The surface this nanobody covers on its target, a MoaD/ThiS family protein, is a patch of hydrophobic side chains on loops and strands, bordered by charged residues and exposed backbone. All the structures and binding effects described here are computed, not measured.

The target sequence: MLVRVLLFAACRRAVENKDSIVVEVPAELDNDGREYCTVETLRKRLPEVLQKLAAHSAVAVNLEYAEAWQRVYSQDEVALIPPVSGG

The starting nanobody, our first parent sequence: DVQLQASGGGSVQAGGSLRLSCVASQNISRLYIMGWYRQVPGSQRERVALIYAHDGNYAGSVEGRFTISRDNAKNSIYLQMNNLKPEDSAVYYCRAWGGGSYWGQGTQVTVSS

This is the structural model for those sequences.
């Protein structure tokens, strides 16, 4: 499945100032047959250039902080949110 | 709770400009992400622009034409919309996030050809 990840600050600069990237992630099926992944699986599939920054960043799903086990569907907006004091 | 008041909508001819304002009821320094979404009847709200601190993030359809900015002293964000097109016509909603998610009331933007 494909997931769009919104980027800010240092994360954006790491990918040539692109506002987002698309990440290919292994999908699971929910009880209704819809594809999803977990936040944890999404983090593992981020491009290498983002891995160190992402380790210190929160993940938000539809602009709400998400736990590692939380489900992400293909239509969701996912964001990497760096620390507040950081750029 | 944070209350958001959007304003600055109106009618303009294609190629024109508008500036939207969104004022928060509380100090926005604690609102990590703020921004604008828009909606046409029968569609879902779509992201237009988000701002984290002073770093903007734009939908592809508005990049290069719209600029989001933040003024913490006025508890406000702004959306400068240039080179407006008929397809930019929508109700524009302010959104904020910081320990919770908050929506403002919409302001109508109408762009005539």
């Amino acid at each position: 499945m494909l997931v769009r990840v919104l980027l800010f600050a240092a994360c954006r600069r790491a990918v040539e100032n692109k506002d987002s990237i698309v990440v290919e992630v292994p999908a699971e099926l929910d009880n209704d047959g819809r594809e999803y992944c977990t936040v944890e699986t999404l983090r593992k599939r981020l491009p290498e250039v983002l891995q160190k920054l992402a380790a210190h960043s929160a993940v938000a799903v539809n602009l709400e902080y998400a736990e590692a086990w939380q489900r992400v569907y293909s239509q969701d907006e996912v964001a990497l949110i760096p620390p507040v004091s950081g750029g | 709770d944070v209350q958001l008041q959007a304003s600055g909508g109106g009618s303009v001819q294609a190629g024109g400009s508008l500036r939207l304002s969104c004022v928060a009821s509380q100090n926005i320094s604690r609102l990590y992400i703020m921004g604008w979404y828009r909606q046409v009847p029968g569609s879902q709200r779509e992201r237009v622009a988000l701002i984290y601190a002073h770093d903007g993030n734009y939908a592809g359809s508005v990049e290069g034409r719209f600029t989001i900015s933040r003024d913490n002293a006025k508890n406000s964000i702004y959306l400068q919309m240039n080179n407006l097109k008929p397809e930019d016509s929508a109700v524009y909603y302010c959104r904020a996030w910081g320990g919770g998610s908050y929506w403002g009331q919409g302001t109508q933007v109408t762009v005539s050809s």

Numbering runs sequentially along each chain, with no antibody scheme. At the start, the binder's CDR2 lies over target F8 and reaches R12 and D19, CDR1 meets target I81 and V84, and CDR3 rests on target L63 and Y65.

If the binder carried Y32→T/N57→G, would its predicted binding get stronger? No, it would weaken instead. In the parent sequence, Y32 in CDR1 leans on target V84, while N57 in CDR2 sits against target F8 and hydrogen-bonds to the backbone of L7 and D19. Glycine has no side chain to make those bonds, a plausible cost, but the variant cannot be placed reliably on the target and neither mutation can be singled out.

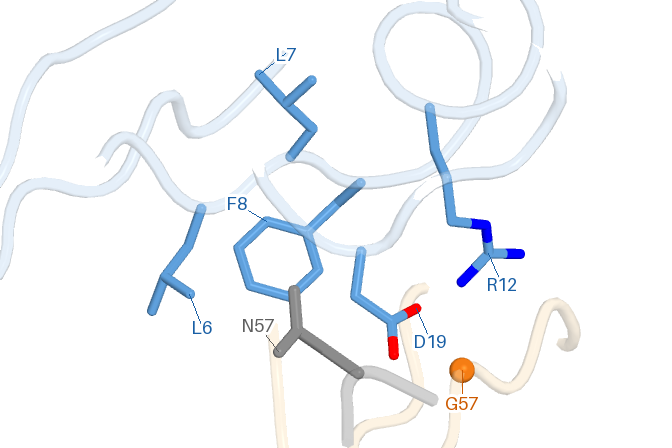
Binder N57→G, with the old side chain in gray, the new residue in orange, and target residues including L7, F8 and D19 in blue. The close-ups each come from a single predicted structure, whose polar contacts are dashed; some don't hold up in repeat predictions, and the text doesn't count them.

Good or bad for predicted binding: L50→F/D55→V? Very bad. In CDR2, L50 normally touches target F8 and L63, and D55 forms a salt bridge with target R12 and a hydrogen bond to the A9 backbone. Valine can do neither, and phenylalanine may crowd its neighbors, although there is no trustworthy bound structure to check this against.

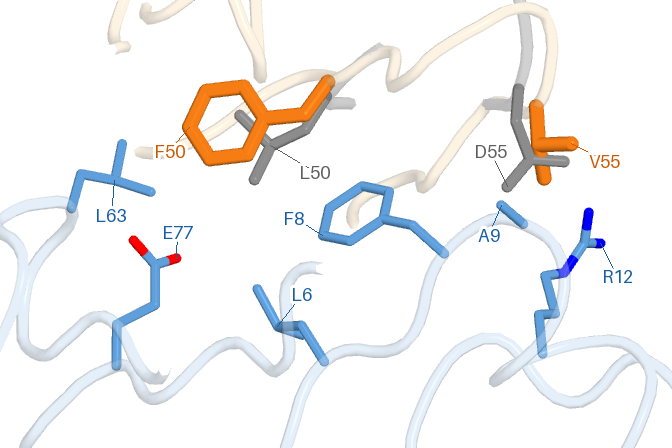
Binder L50→F/D55→V, with target F8, A9, R12 and L63.

Does G56→W/N57→L improve complementarity at the interface? No, predicted binding worsens sharply. Binder G56 only grazes target R12 and D19, and tryptophan may be hard to accommodate in this loop. Leucine, meanwhile, lacks the amide that N57 offers the target backbone. Both explanations are tentative, since the variant's placement is uncertain.

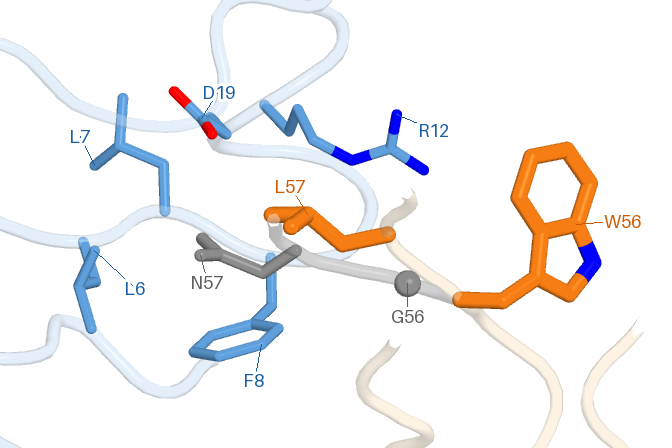
Binder G56→W/N57→L, with target L7, F8, R12 and D19.

Which direction does the predicted affinity move with Y52→L? Nowhere much, so the parent sequence stays. Y52 in CDR2 lies against target F8, I81 and P82 and hydrogen-bonds to the backbone from P82 to V84. Leucine keeps only the contacts with F8 and P82, which suggests that the tyrosine's hydrogen bonds bring little net benefit.

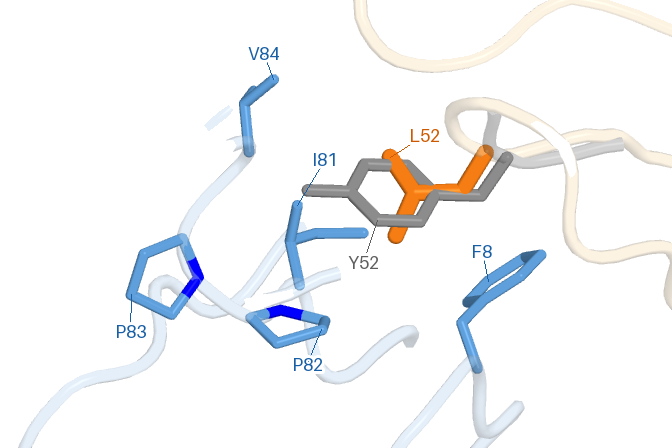
Binder Y52→L, with target F8 and I81 through V84.

If W97→L were made, would binding suffer? No, it is predicted to improve, and this variant becomes the parent sequence. Leucine at this CDR3 position gives up tryptophan's hydrogen bond to the target L63 backbone, but still touches L63 and Y65 and also reaches I81. Nearby, the backbones of binder G98 and G100 gain bonds to target L63 and E64, while binder R95 loses its hold on N62 and L63. The smaller side chain may let the loop settle more comfortably.

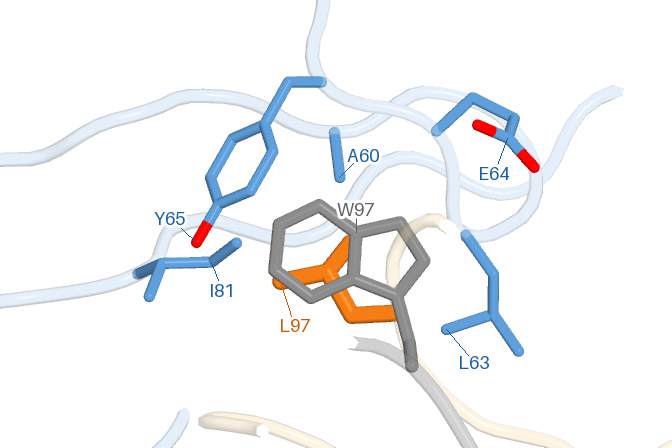
Binder W97→L, with target L63, Y65 and I81.

If the binder carried Y52→F/D55→E, would its predicted binding get stronger? Yes, it would, and both mutations are carried forward. Binder F52 stays against target F8, A9 and P82 without the hydroxyl's hydrogen bonds. Binder E55 keeps the bond to the target A9 backbone and the salt bridge with R12, and its longer side chain now rests along that arginine too. The gain could come from the extra reach, from no longer burying a polar hydroxyl, or both.

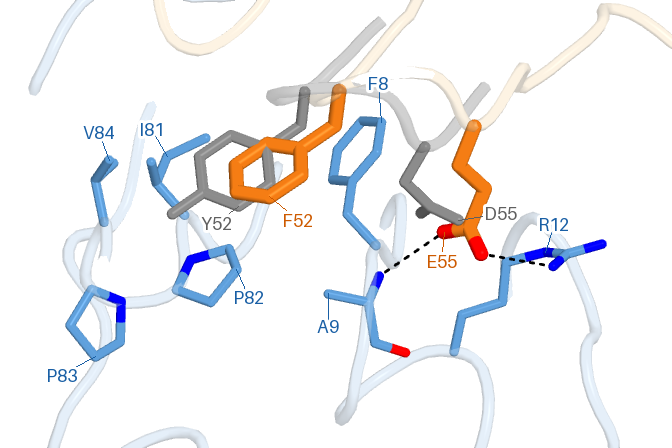
Binder Y52→F/D55→E, with target F8, A9, R12 and P82.

Good or bad for predicted binding: Y32→V/A53→E? Good, and the pair joins the parent sequence. Binder V32 touches target V84 as the tyrosine does. Binder A53 has no lasting contact, whereas glutamate reaches target V84 and hydrogen-bonds to both the backbone and side chain of S85. That new foothold is a likely contributor, though the mutations are not tested separately.

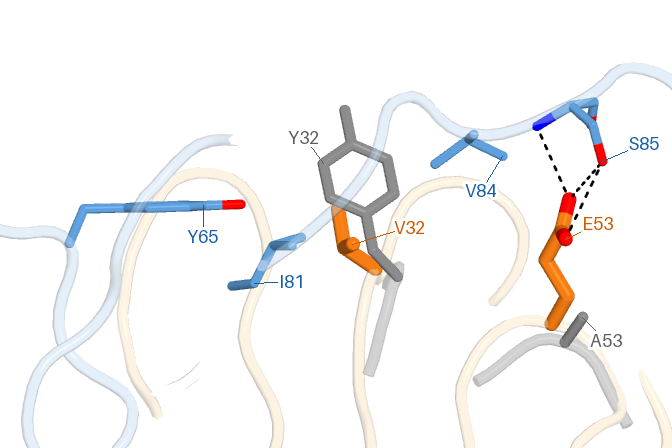
Binder Y32→V/A53→E, with target V84 and S85.

Does N57→R/S101→L improve the fit to the target? No, predicted binding becomes far worse. Binder R57 retains asparagine's backbone bonds and adds a salt bridge with target D19, but also brings a positive charge close to target R12. In CDR3, leucine loses serine's hydrogen bond to the target L63 backbone and merely brushes E64. The repulsion, the lost bond or binder L50's lost packing may outweigh the new salt bridge.

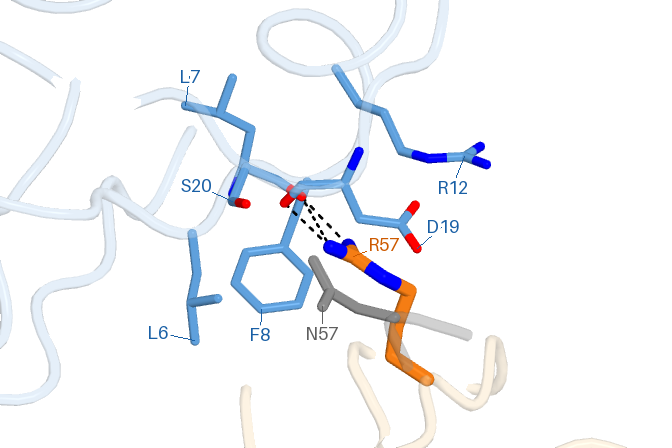
Binder N57→R, with target L7, F8, R12 and D19.

Which direction does the predicted affinity move with E55→D/R95→Q? Steeply downward. In the current parent sequence, E55 pairs with both R12 and R13 on a target helix, and the shorter aspartate reaches only R12. Glutamine in CDR3 still touches target L63, but lacks arginine's salt bridge with E64 and its bond to the N62 backbone. Each mutation removes a charge pairing, so either could be responsible.

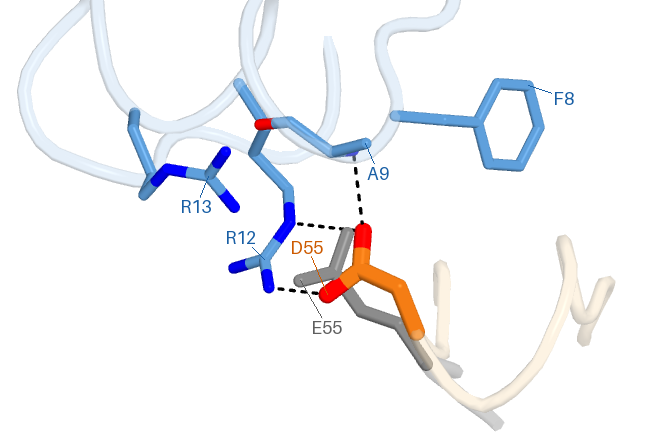
Binder E55→D, with target A9, R12 and R13.

If G56→R were made, would binding suffer? Yes, it is predicted to. The arginine only skims target R12 and D19, while binder I33, L50 and F52 lose contact with target I81, F8 and A9, respectively. A side chain here seems to disturb the surrounding packing for little return.

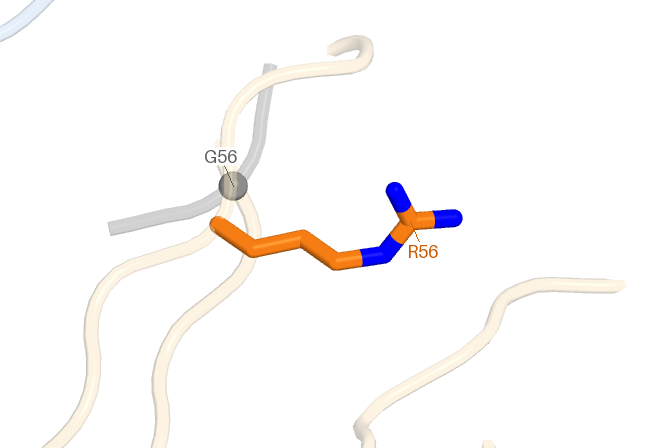
Binder G56→R, with no target residue near enough to be drawn.

If the binder carried Y58→H/G98→M, would its predicted binding get stronger? No, it would weaken. Binder position 58 keeps its backbone hydrogen bond to target D19, and methionine in CDR3 finds no steady partner where glycine lightly touches target Y65. The cost may be indirect, as binder V32 slips off target V84, and binder Y37 and S101 let go of target L63.

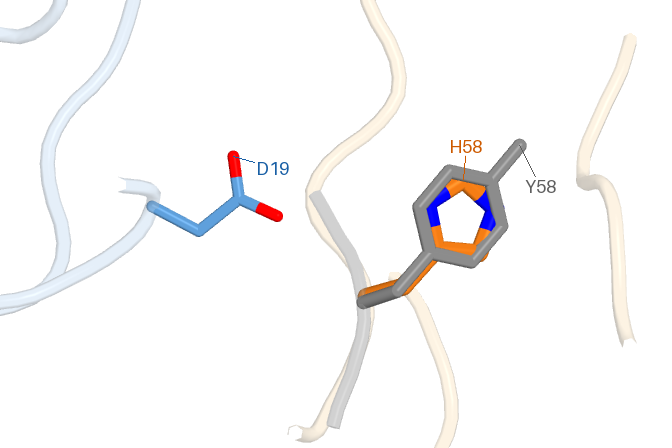
Binder Y58→H, with target D19.

Good or bad for predicted binding: L97→W, restoring the original residue? Very bad. Tryptophan spreads across target A60, L63, E64, Y65 and I81 and bonds to the L63 backbone. However, binder R95 loses its salt bridge with target E64, and binder S101 its bond to target L63. The large ring apparently gains its contacts at its neighbors' expense.

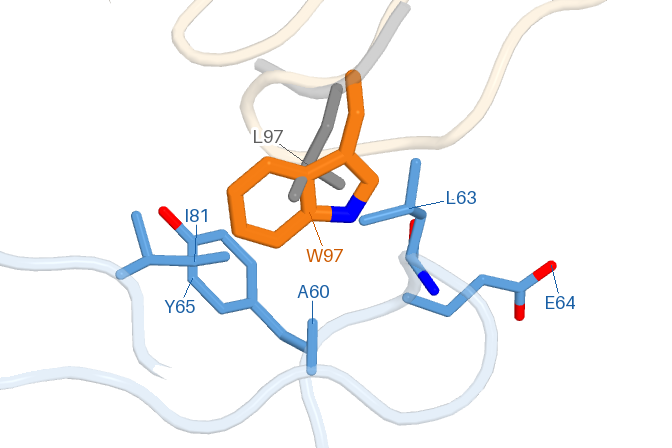
Binder L97→W, with target A60, L63, E64, Y65 and I81.

Does L97→Y improve complementarity with the target? No, predicted binding worsens greatly. Tyrosine lies along target L63, E64 and Y65 and hydrogen-bonds to the Y65 backbone, yet the same interactions of binder R95 and S101 disappear. The shared pattern suggests that these aromatic rings interfere with the rest of CDR3.

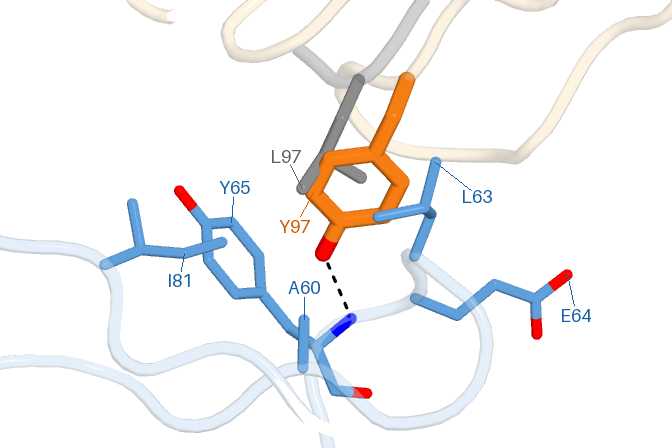
Binder L97→Y, with target L63, E64 and Y65.

Which direction does the predicted affinity move with Y58→K? Downward. The binder's backbone bond to target D19 survives, and lysine forms no salt bridge with that aspartate. The contacts are unchanged and do not explain the decline.

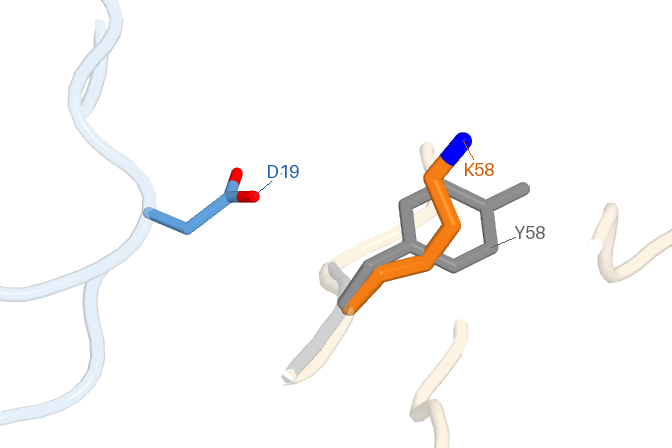
Binder Y58→K, with target D19.

If F52→G/Y58→R were made, would binding suffer? Yes, severely, according to the prediction. Binder F52 covers target F8, A9, P82 and V84, and glycine would presumably leave that hydrophobic surface bare. Replacing binder Y58, beside target D19, may add to the damage, as it does with lysine. No dependable bound arrangement emerges to support either idea.

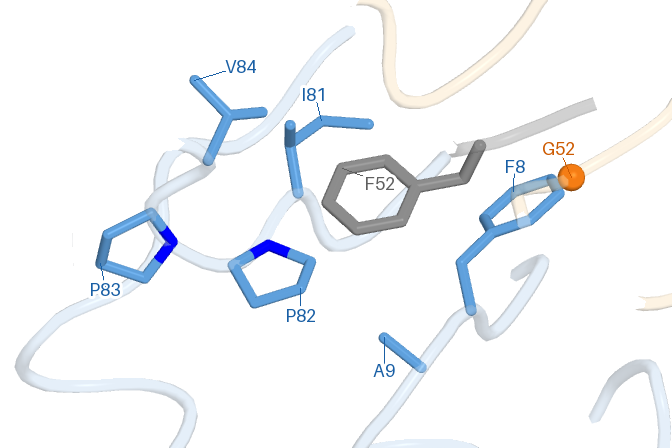
Binder F52→G, with target F8, A9, P82 and V84.

If the binder carried G56→R/N57→T, would its predicted binding get stronger? No, it would weaken instead. Both new residues hydrogen-bond to target R12, the arginine through its backbone. But threonine loses asparagine's contact with target F8 and its bonds to the L7 and D19 backbone, and the new interactions apparently do not compensate. G56→R is also unfavorable alone, so threonine need not be the cause.

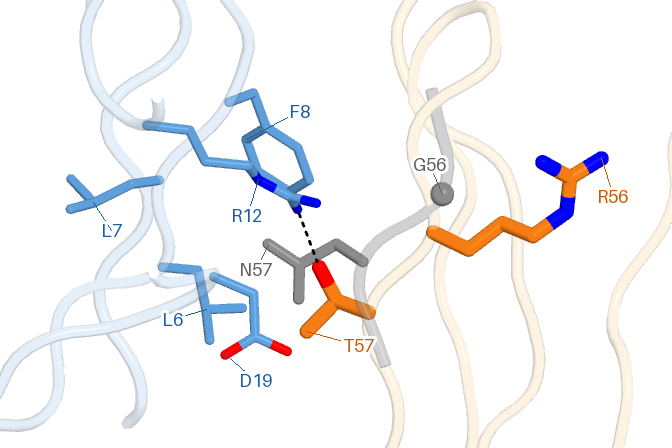
Binder G56→R/N57→T, with target L7, F8, R12 and D19.

The best design overall carries Y32→V/Y52→F/A53→E/D55→E/W97→L. It is predicted to bind far better than the starting nanobody, with a confidently modelled interface.

Its sequence: DVQLQASGGGSVQAGGSLRLSCVASQNISRLVIMGWYRQVPGSQRERVALIFEHEGNYAGSVEGRFTISRDNAKNSIYLQMNNLKPEDSAVYYCRALGGGSYWGQGTQVTVSS

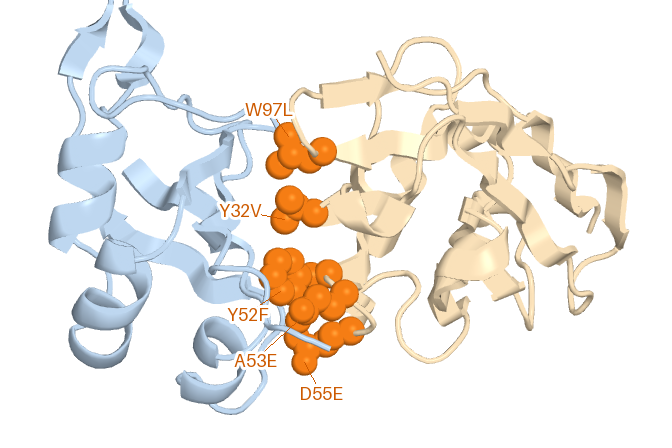
The whole final complex, with the target in pale blue, the binder in pale orange, and side chains that differ from the start as orange spheres.

For this target, the predictions favor well-fitted hydrophobic side chains at the center of the interface. Binder I33, L50 and F52 gather around target F8, V32 meets target V84, and L97 covers target L63 and Y65. Position 52 appears to need hydrophobic bulk more than a hydroxyl, and position 97 clearly prefers leucine to tryptophan or tyrosine.

Around the rim, they favor polar side chains matched to their partners: binder E53 for target S85, E55 for target R12 and R13, R95 for target E64, and N57 and S101 for exposed target backbone. The evidence for these comes from paired mutations, so individual contributions are less certain.

The predictions also favor keeping binder G56 and Y58, and avoiding new positive charges at positions 56 to 58, despite the nearby target D19. Above all, they argue against bulky replacements that add contacts of their own while displacing those of their neighbors.